Side-chain changes in a nanobody designed against a RidA family protein

The starting design was a 125-residue nanobody, modelled with all three CDR loops against helices and neighbouring loop residues of its target, a RidA family protein from Bacteroidota. Every structure and outcome described here came from computational prediction, and none was confirmed by experiment.

Target sequence: MESTSNYENRIGFSRAVRVRDIIAVSGTAPLLPNGKTASPGDAYAQTLRCFEIMADAVKDVGGDIADTVRTRIYLRQREDWTDAARAHAEFFMDVKPACTFVVVKGFIQDEWLVETELDCIVSEHQALL

Starting nanobody: QVQLVESGGGSVQAGGSLRLSCVASGDTSKYNVMGWFRQAPGKEREGVAALSVYEGKTYYADSVKGRFTVSLDNAKNTVYLQMNSLKPEDTALYYCAAGYVPYFRVFRPERYKYWGQGTQVTVSA

Predicted structure:
């Protein structure tokens, strides 16, 4: 129960929410279990870590990362796009969700180069997406 | 930077056991997977076992399933490979590796940034 759980209780949000077949995963920062930042300075590693956290969150609510229909990738710097896109391709090439990359002014912690979020629709309805 | 040091290699007769250790030092935020690879003379390096350090999931090559077990001691930043029921075919130089690796690519050596120098395992008939 690390820094993410503390924010959920104080601010009133969930890591992931499921209603019927729809799963929404909250904005995700590249955190280690101890609350420190994964691989500072490395946008690929940080994006991969975000996806790892989100995949676990989806699994915890009975989904599968393969059910992803939308990803949103927020970047602190335009220069990190290529590295973040490589991580996205590796994770989602066979899924091909709707995808947004956007550059933002910043995140709550300066070391975070990326934050991510995603939505799933559970594949019991066939993965025609 | 991350440094990896393997130990525990040696010679053993077929059917025997060995436990390899890999101590990681440096910035532990630089990897999400630790893996074991091996290379026999004249062969390509192949993945043996891997562990996702934050989720605790383990992965094994088919050739070692049921015989080898990978584990992590978080307090010592040490990953172990327990090798039981050893066969002459297991003879190789065993390497510890670490990196940011997607779970479906844990046996791809090119995905790992940090490598140990290797420890020799020799299994005689």
């Amino acid at each position: 129960m690390e820094s993410t759980s503390n924010y959920e209780n104080r601010i009133g949000f969930s890591r992931a929410v499921r209603v019927r077949d729809i799963i929404a995963v909250s904005g995700t920062a590249p955190l280690l279990p101890n609350g420190k930042t994964a691989s500072p300075g490395d946008a690929y590693a940080q994006t991969l870590r975000c996806f790892e956290i989100m995949a676990d969150a989806v699994k915890d609510v009975g989904g599968d990362i393969a059910d992803t229909v939308r990803t949103r990738i927020y970047l602190r710097q335009r220069e990190d796009w290529t590295d973040a896109a490589r991580a996205h391709a590796e994770f989602f090439m066979d899924v091909k969700p709707a995808c947004t990359f956007v550059v933002v002014k910043g995140f709550i912690q300066d070391e975070w180069l990326v934050e991510t979020e995603l939505d799933c629709i559970v594949s019991e309805h066939q993965a025609l997406l | 930077q991350v440094q990896l040091v393997e130990s525990g290699g040696g010679s053993v007769q077929a059917g025997g056991s060995l436990r390899l250790s890999c101590v990681a030092s440096g910035d532990t935020s630089k990897y999400n997977v630790m893996g074991w690879f091996r290379q026999a003379p004249g062969k390509e390096r192949e993945g043996v076992a891997a562990l996702s350090v934050y989720e605790g999931k383990t992965y094994y090559a088919d050739s070692v399933k049921g015989r080898f077990t990978v584990s992590l001691d978080n307090a010592k930043n040490t990953v172990y490979l327990q090798m039981n029921s050893l066969k002459p075919e297991d003879t190789a130089l065993y390497y510890c590796a670490a990196g940011y690796v997607p779970y479906f690519r844990v046996f791809r050596p090119e995905r790992y940034k940090y490598w140990g120098q290797g420890t020799q395992v020799t299994v005689s008939a």

Residues are numbered sequentially along each chain, without an antibody numbering scheme. In CDR1, the binder's Ser29 and Lys30 met the target loop at Ser39 and Pro40, while Asn32 hydrogen-bonded to the target's Glu52. In CDR2, Tyr54 lay against the target's Leu32, Pro33 and Arg49, Glu55 paired with that same arginine, and Lys57 sat near the target's Lys59.

CDR3 placed Tyr100 against the target's Ser39, Ala45 and Leu48. The binder's Pro102, Tyr103 and Phe104 gathered around the target's Phe91, and its Arg111 formed a salt bridge with the target's Glu90. Each candidate carried one change to the parent sequence, meaning the best design up to that point.

1. The first candidate, p.Tyr54Met, replaced the CDR2 ring that rested on the target's Leu32, Pro33 and Arg49. Compared with the parent sequence, it was predicted to reduce affinity sharply. The binder could no longer be placed reliably, so no new contacts could be assigned. A flexible methionine probably could not reproduce the broad, flat face that tyrosine offered to a proline ring and an arginine side chain.

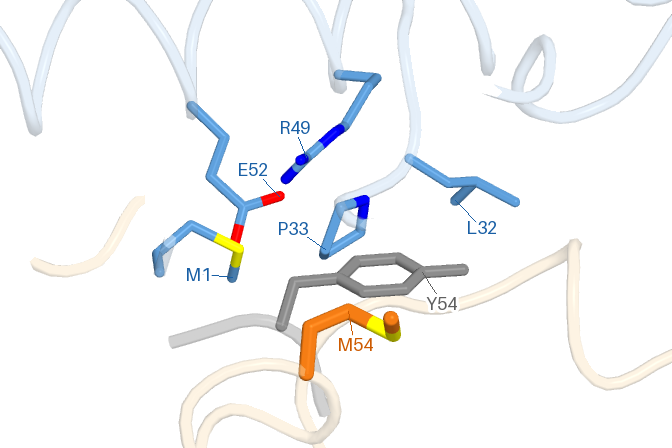
Close-up of p.Tyr54Met with target Leu32, Pro33, Arg49 and Glu52, showing the old side chain in gray, the new one in orange and target residues in blue. Throughout, dashed lines are the polar contacts of just the one model drawn; the discussion ignores those that don't recur across predictions.

2. In CDR3, p.Pro102Gln exchanged a proline that touched the target's Leu48 and Phe91. With this change applied, predicted binding went down steeply, and the complex became uncertain. Proline restrains the backbone and presents a compact nonpolar ring, and both properties plausibly mattered beside these hydrophobic helix residues.

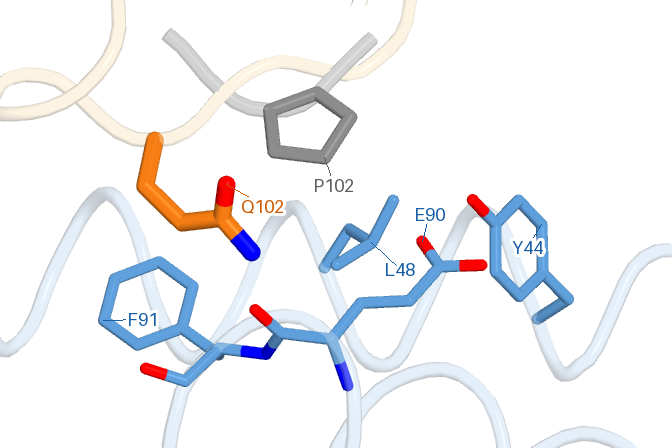
Close-up of p.Pro102Gln with target Tyr44, Leu48, Glu90 and Phe91.

3. The change p.Ser29Tyr altered a CDR1 residue that hydrogen-bonded to the backbone of the target's Ser39, both through its own main chain and through its side chain. With tyrosine installed, the nanobody was modelled as a far inferior binder, with no dependable position on the target. Such a close approach between backbones probably left little room for a ring.

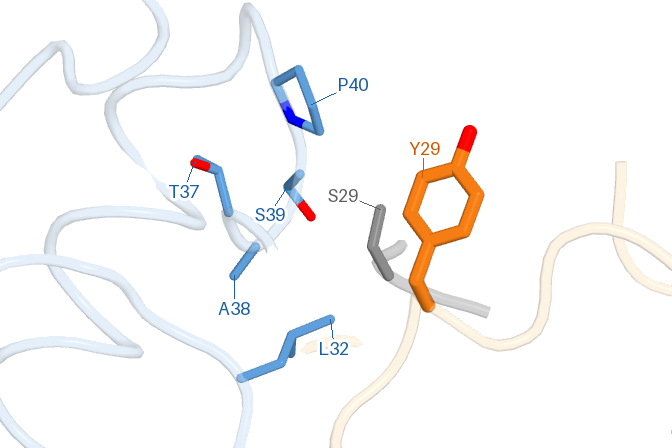
Close-up of p.Ser29Tyr with target Leu32, Thr37, Ala38, Ser39 and Pro40.

4. The charge reversal p.Glu55Lys affected a CDR2 glutamate that formed a salt bridge with the target's Arg49 but also lay against the acidic Glu52 and Asp56. Predicted binding placed it below the parent sequence, and its binding mode was unresolved. Lysine might have suited the two acids, but losing the arginine partnership apparently cost more.

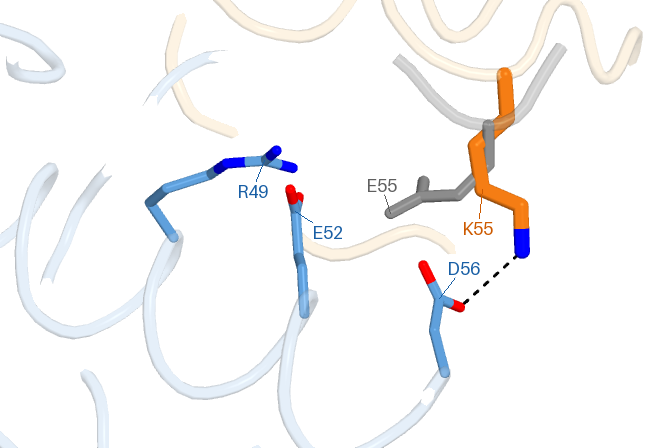
Close-up of p.Glu55Lys with target Arg49, Glu52 and Asp56.

5. With p.Phe104Gly, CDR3 gave up a ring that contacted the target's Glu90 and Phe91. Swapped into the parent sequence, the change impaired predicted binding and left the nanobody's placement in doubt. Glycine removed nonpolar surface and may also have loosened the loop.

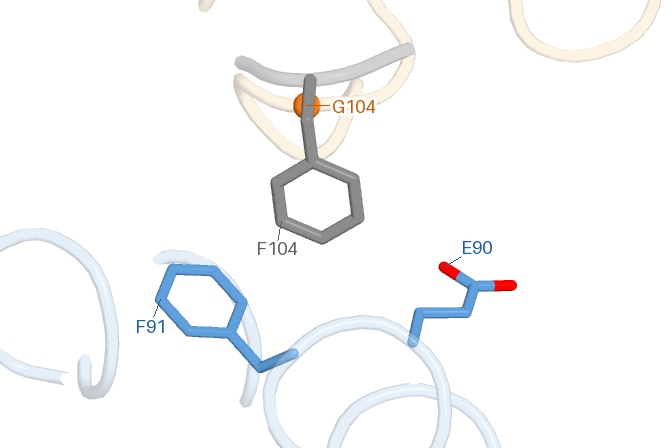
Close-up of p.Phe104Gly with target Glu90 and Phe91.

6. The change p.Ser29Ile put a branched hydrocarbon in place of the CDR1 serine bonded to the target's Ser39. It was predicted to reduce affinity greatly, and no trustworthy complex emerged. Isoleucine has no hydroxyl, and its branching next to the main chain may have hindered the backbone pairing as well.

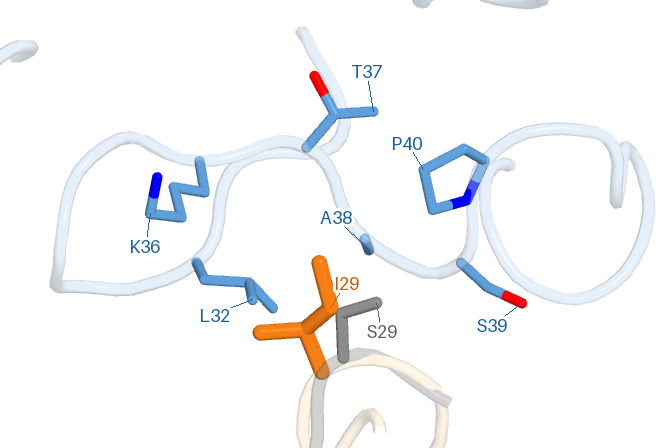
Close-up of p.Ser29Ile, overlaid on the earlier design's pose, with target Leu32 and Lys36 through Pro40.

7. At the same position, p.Ser29Asp offered the backbone of the target's Ser39 a short acidic side chain. Computed binding went down, though less than with tyrosine or isoleucine, and the orientation was again uncertain. Aspartate was probably easier to accommodate, but a carboxylate cannot donate a hydrogen bond as a hydroxyl can.

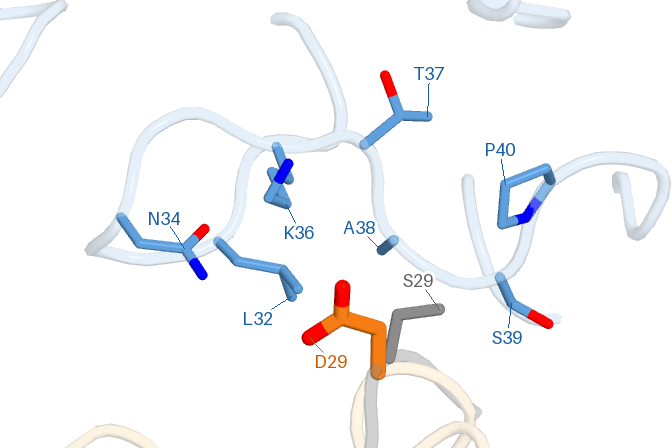
Close-up of p.Ser29Asp, overlaid on the earlier design's pose, with target Leu32, Asn34 and Lys36 through Pro40.

8. The change p.Phe104Tyr added a hydroxyl to the CDR3 ring beside the target's Glu90 and Phe91. The result was predicted to be an inferior binder, without a well-defined interface. Aromatic character alone therefore seemed insufficient, perhaps because the ring's tip had no room for a polar group.

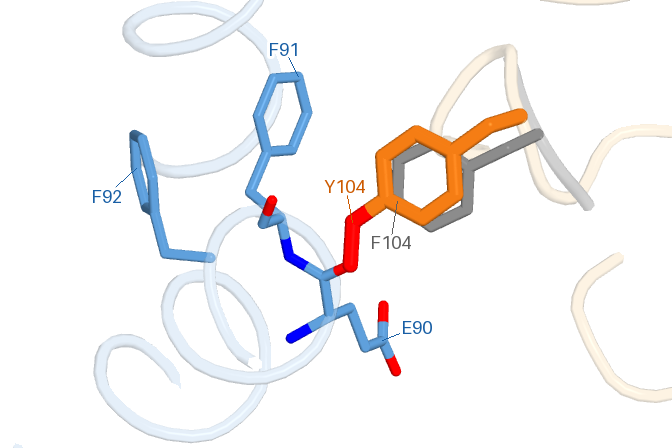
Close-up of p.Phe104Tyr with target Glu90, Phe91 and Phe92.

9. Next, p.Phe104Trp enlarged that same ring next to the target's Glu90 and Phe91. The prediction put its binding below that of the parent sequence and did not settle on a placement. Since glycine, tyrosine and tryptophan all fell short, phenylalanine's particular shape may have mattered, whether against the target or within the loop.

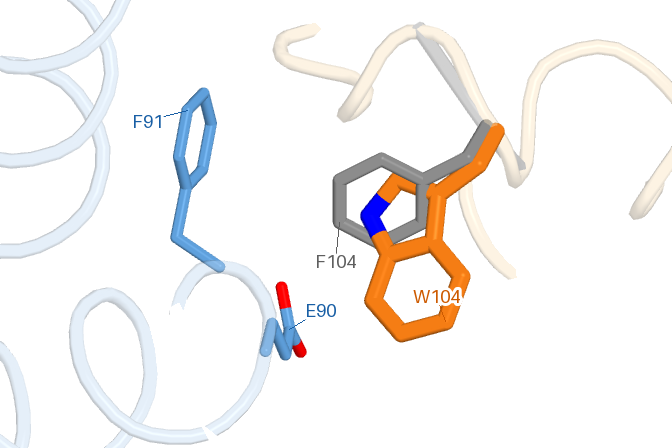
Close-up of p.Phe104Trp, overlaid on the earlier design's pose, with target Glu90 and Phe91.

10. The change p.Pro102Tyr introduced an aromatic side chain where the CDR3 proline met the target's Leu48 and Phe91. It severely impaired modelled binding, and the contacts could not be read reliably. Tyrosine and glutamine are both longer than proline and both free the backbone, so the likely requirement was a compact, rigid residue.

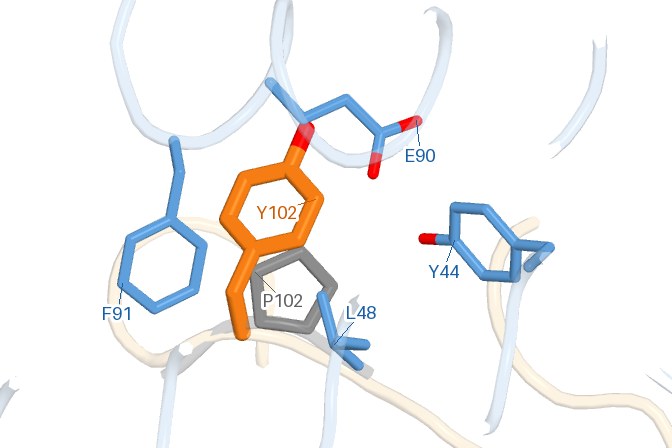
Close-up of p.Pro102Tyr, overlaid on the earlier design's pose, with target Tyr44, Leu48, Glu90 and Phe91.

11. With p.Ser29Gly, the CDR1 residue paired with the target's Ser39 lost its side chain altogether. This was predicted to reduce affinity, less severely than the bulky replacements, and left the complex poorly defined. Glycine could hardly have crowded the site, which suggested that serine contributed through its hydroxyl or by steadying the loop.

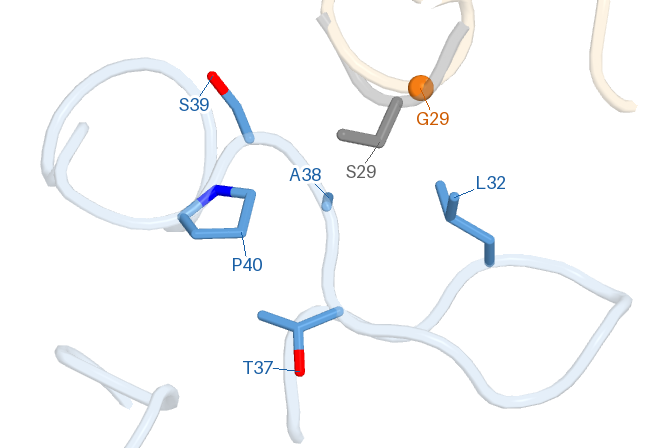
Close-up of p.Ser29Gly, overlaid on the earlier design's pose, with target Leu32 and Thr37 through Pro40.

12. The change p.Arg105Phe replaced a CDR3 arginine that had no consistent contact with the target. Predicted binding went up substantially, and this candidate became the parent sequence. The new ring lay against the target's Glu90, which the binder's Pro102 now reached too. Elsewhere, the binder's Tyr103 left the target's Phe91, Glu55 stopped pressing on the target's Asp56, and Lys57 was no longer close to the target's Lys59. Covering the hydrocarbon part of Glu90 probably helped, as may the eased like-charge encounters.

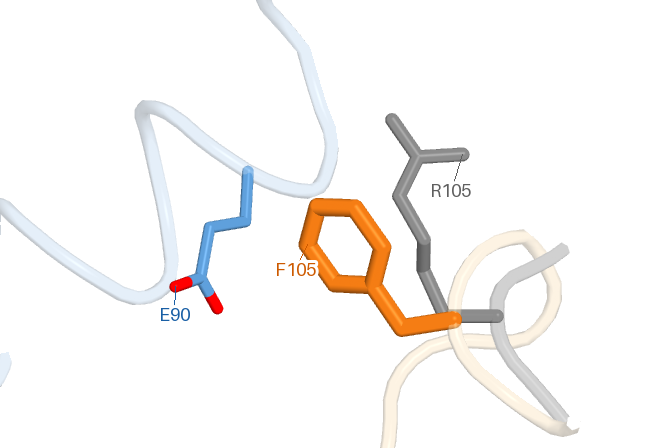
Close-up of p.Arg105Phe with target Glu90.

13. On the parent sequence carrying Phe105, p.Glu55His replaced the CDR2 acid that still paired with the target's Arg49, near Glu52 and Asp56. With histidine installed, the design was predicted to be a much poorer binder and could not be positioned with any certainty. Neither histidine nor lysine supplies a negative charge, so the salt bridge appeared to be worth its acidic surroundings.

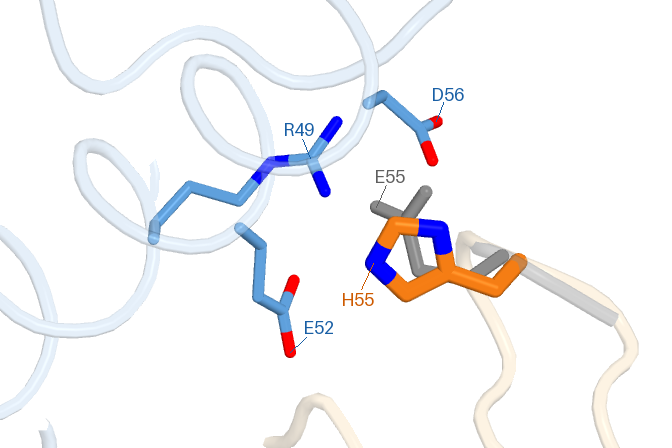
Close-up of p.Glu55His, overlaid on the earlier design's pose, with target Arg49, Glu52 and Asp56.

14. The change p.Tyr54Leu set an aliphatic side chain where the CDR2 tyrosine covered the target's Leu32, Pro33 and Arg49. Its computed binding fell far below that of the parent sequence, with no clear arrangement of the two proteins. Together with the methionine result, this implied that hydrophobicity could not substitute for tyrosine's flat shape and reach.

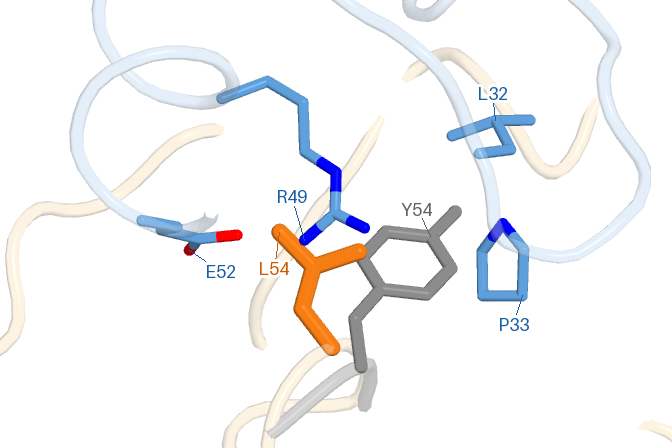
Close-up of p.Tyr54Leu, overlaid on the earlier design's pose, with target Leu32, Pro33, Arg49 and Glu52.

15. In CDR1, p.Ser29Phe exchanged the serine bonded to the target's Ser39 for a nonpolar ring. Swapped into the parent sequence, it badly impaired predicted binding, and the modelled interface was unreliable. This fitted the apparent pattern at the position, where every replacement of serine was costly and bulky ones cost most.

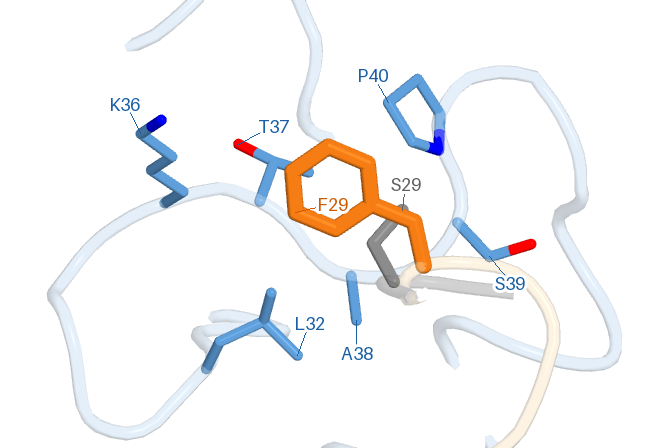
Close-up of p.Ser29Phe with target Leu32 and Lys36 through Pro40.

16. The change p.Lys30Arg kept the positive charge of a CDR1 residue that touched the target's Ser39 and hydrogen-bonded to the backbone of Pro40. It was predicted to enhance affinity and was carried forward alongside Phe105. Arginine retained both interactions, added a hydrogen bond to Ser39 and also rested against Pro40. Its flat guanidinium group, with several hydrogen-bond donors, probably engaged this loop more fully than lysine's single amine.

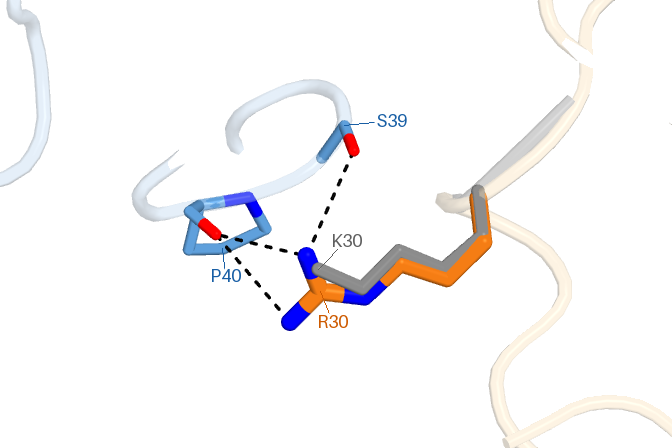
Close-up of p.Lys30Arg with target Ser39 and Pro40.

17. The change p.Tyr103Pro replaced a CDR3 tyrosine that had lacked steady target contact since Phe105 was introduced. With proline there, predicted binding went up, and the change was kept. Pro103 settled against the target's Phe91, while the binder's Phe104 lost its contacts with both Glu90 and Phe91. Consecutive prolines may have stiffened the loop in a shape that fitted the target, making direct contact from Phe104 unnecessary.

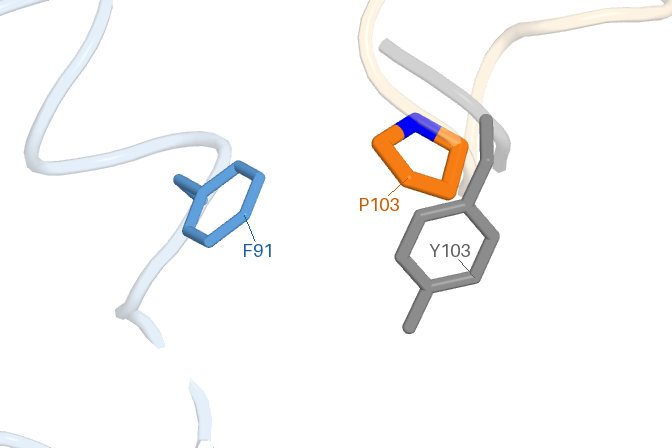
Close-up of p.Tyr103Pro with target Phe91.

The best design overall was p.Lys30Arg/p.Tyr103Pro/p.Arg105Phe, predicted to bind far better than the starting nanobody through a confidently modelled interface.

Final nanobody: QVQLVESGGGSVQAGGSLRLSCVASGDTSRYNVMGWFRQAPGKEREGVAALSVYEGKTYYADSVKGRFTVSLDNAKNTVYLQMNSLKPEDTALYYCAAGYVPPFFVFRPERYKYWGQGTQVTVSA

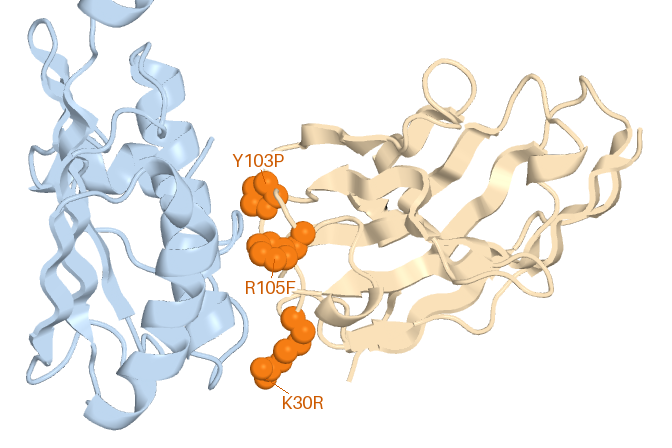
The whole final complex, with the target in pale blue, the binder in pale orange and the side chains that differ from the start as orange spheres.

Against the target loop at Ser39 and Pro40, the predictions favoured a small hydroxyl-bearing serine at binder position 29 and an arginine at 30 for hydrogen bonding. Around the target's Arg49, they favoured tyrosine at binder position 54, also covering the target's Leu32 and Pro33, and glutamate at 55 for the salt bridge. Near the target's Leu48, Glu90 and Phe91, they favoured compact, rigid prolines at binder positions 102 and 103 and a phenylalanine at 105. Phenylalanine was also preferred at 104, though its replacements were tried only before it lost contact with the target.

The binder's Asn32, Tyr100 and Arg111 also carried the final interface but were never varied. Asn32 bonded to the target's Glu52, and Tyr100 covered the target's Ser39, Ala45 and Leu48. Arg111 paired with the target's Glu90 and hydrogen-bonded to Tyr44, despite the nearby positive charge of Arg86.

The predictions argued against bulk or loss of the hydroxyl at binder position 29, aliphatic replacements at 54, removal of the negative charge at 55, and longer side chains at 102. They favoured keeping those close-fitting residues while extending an existing contact with a similar side chain or bringing unengaged CDR3 positions onto the target.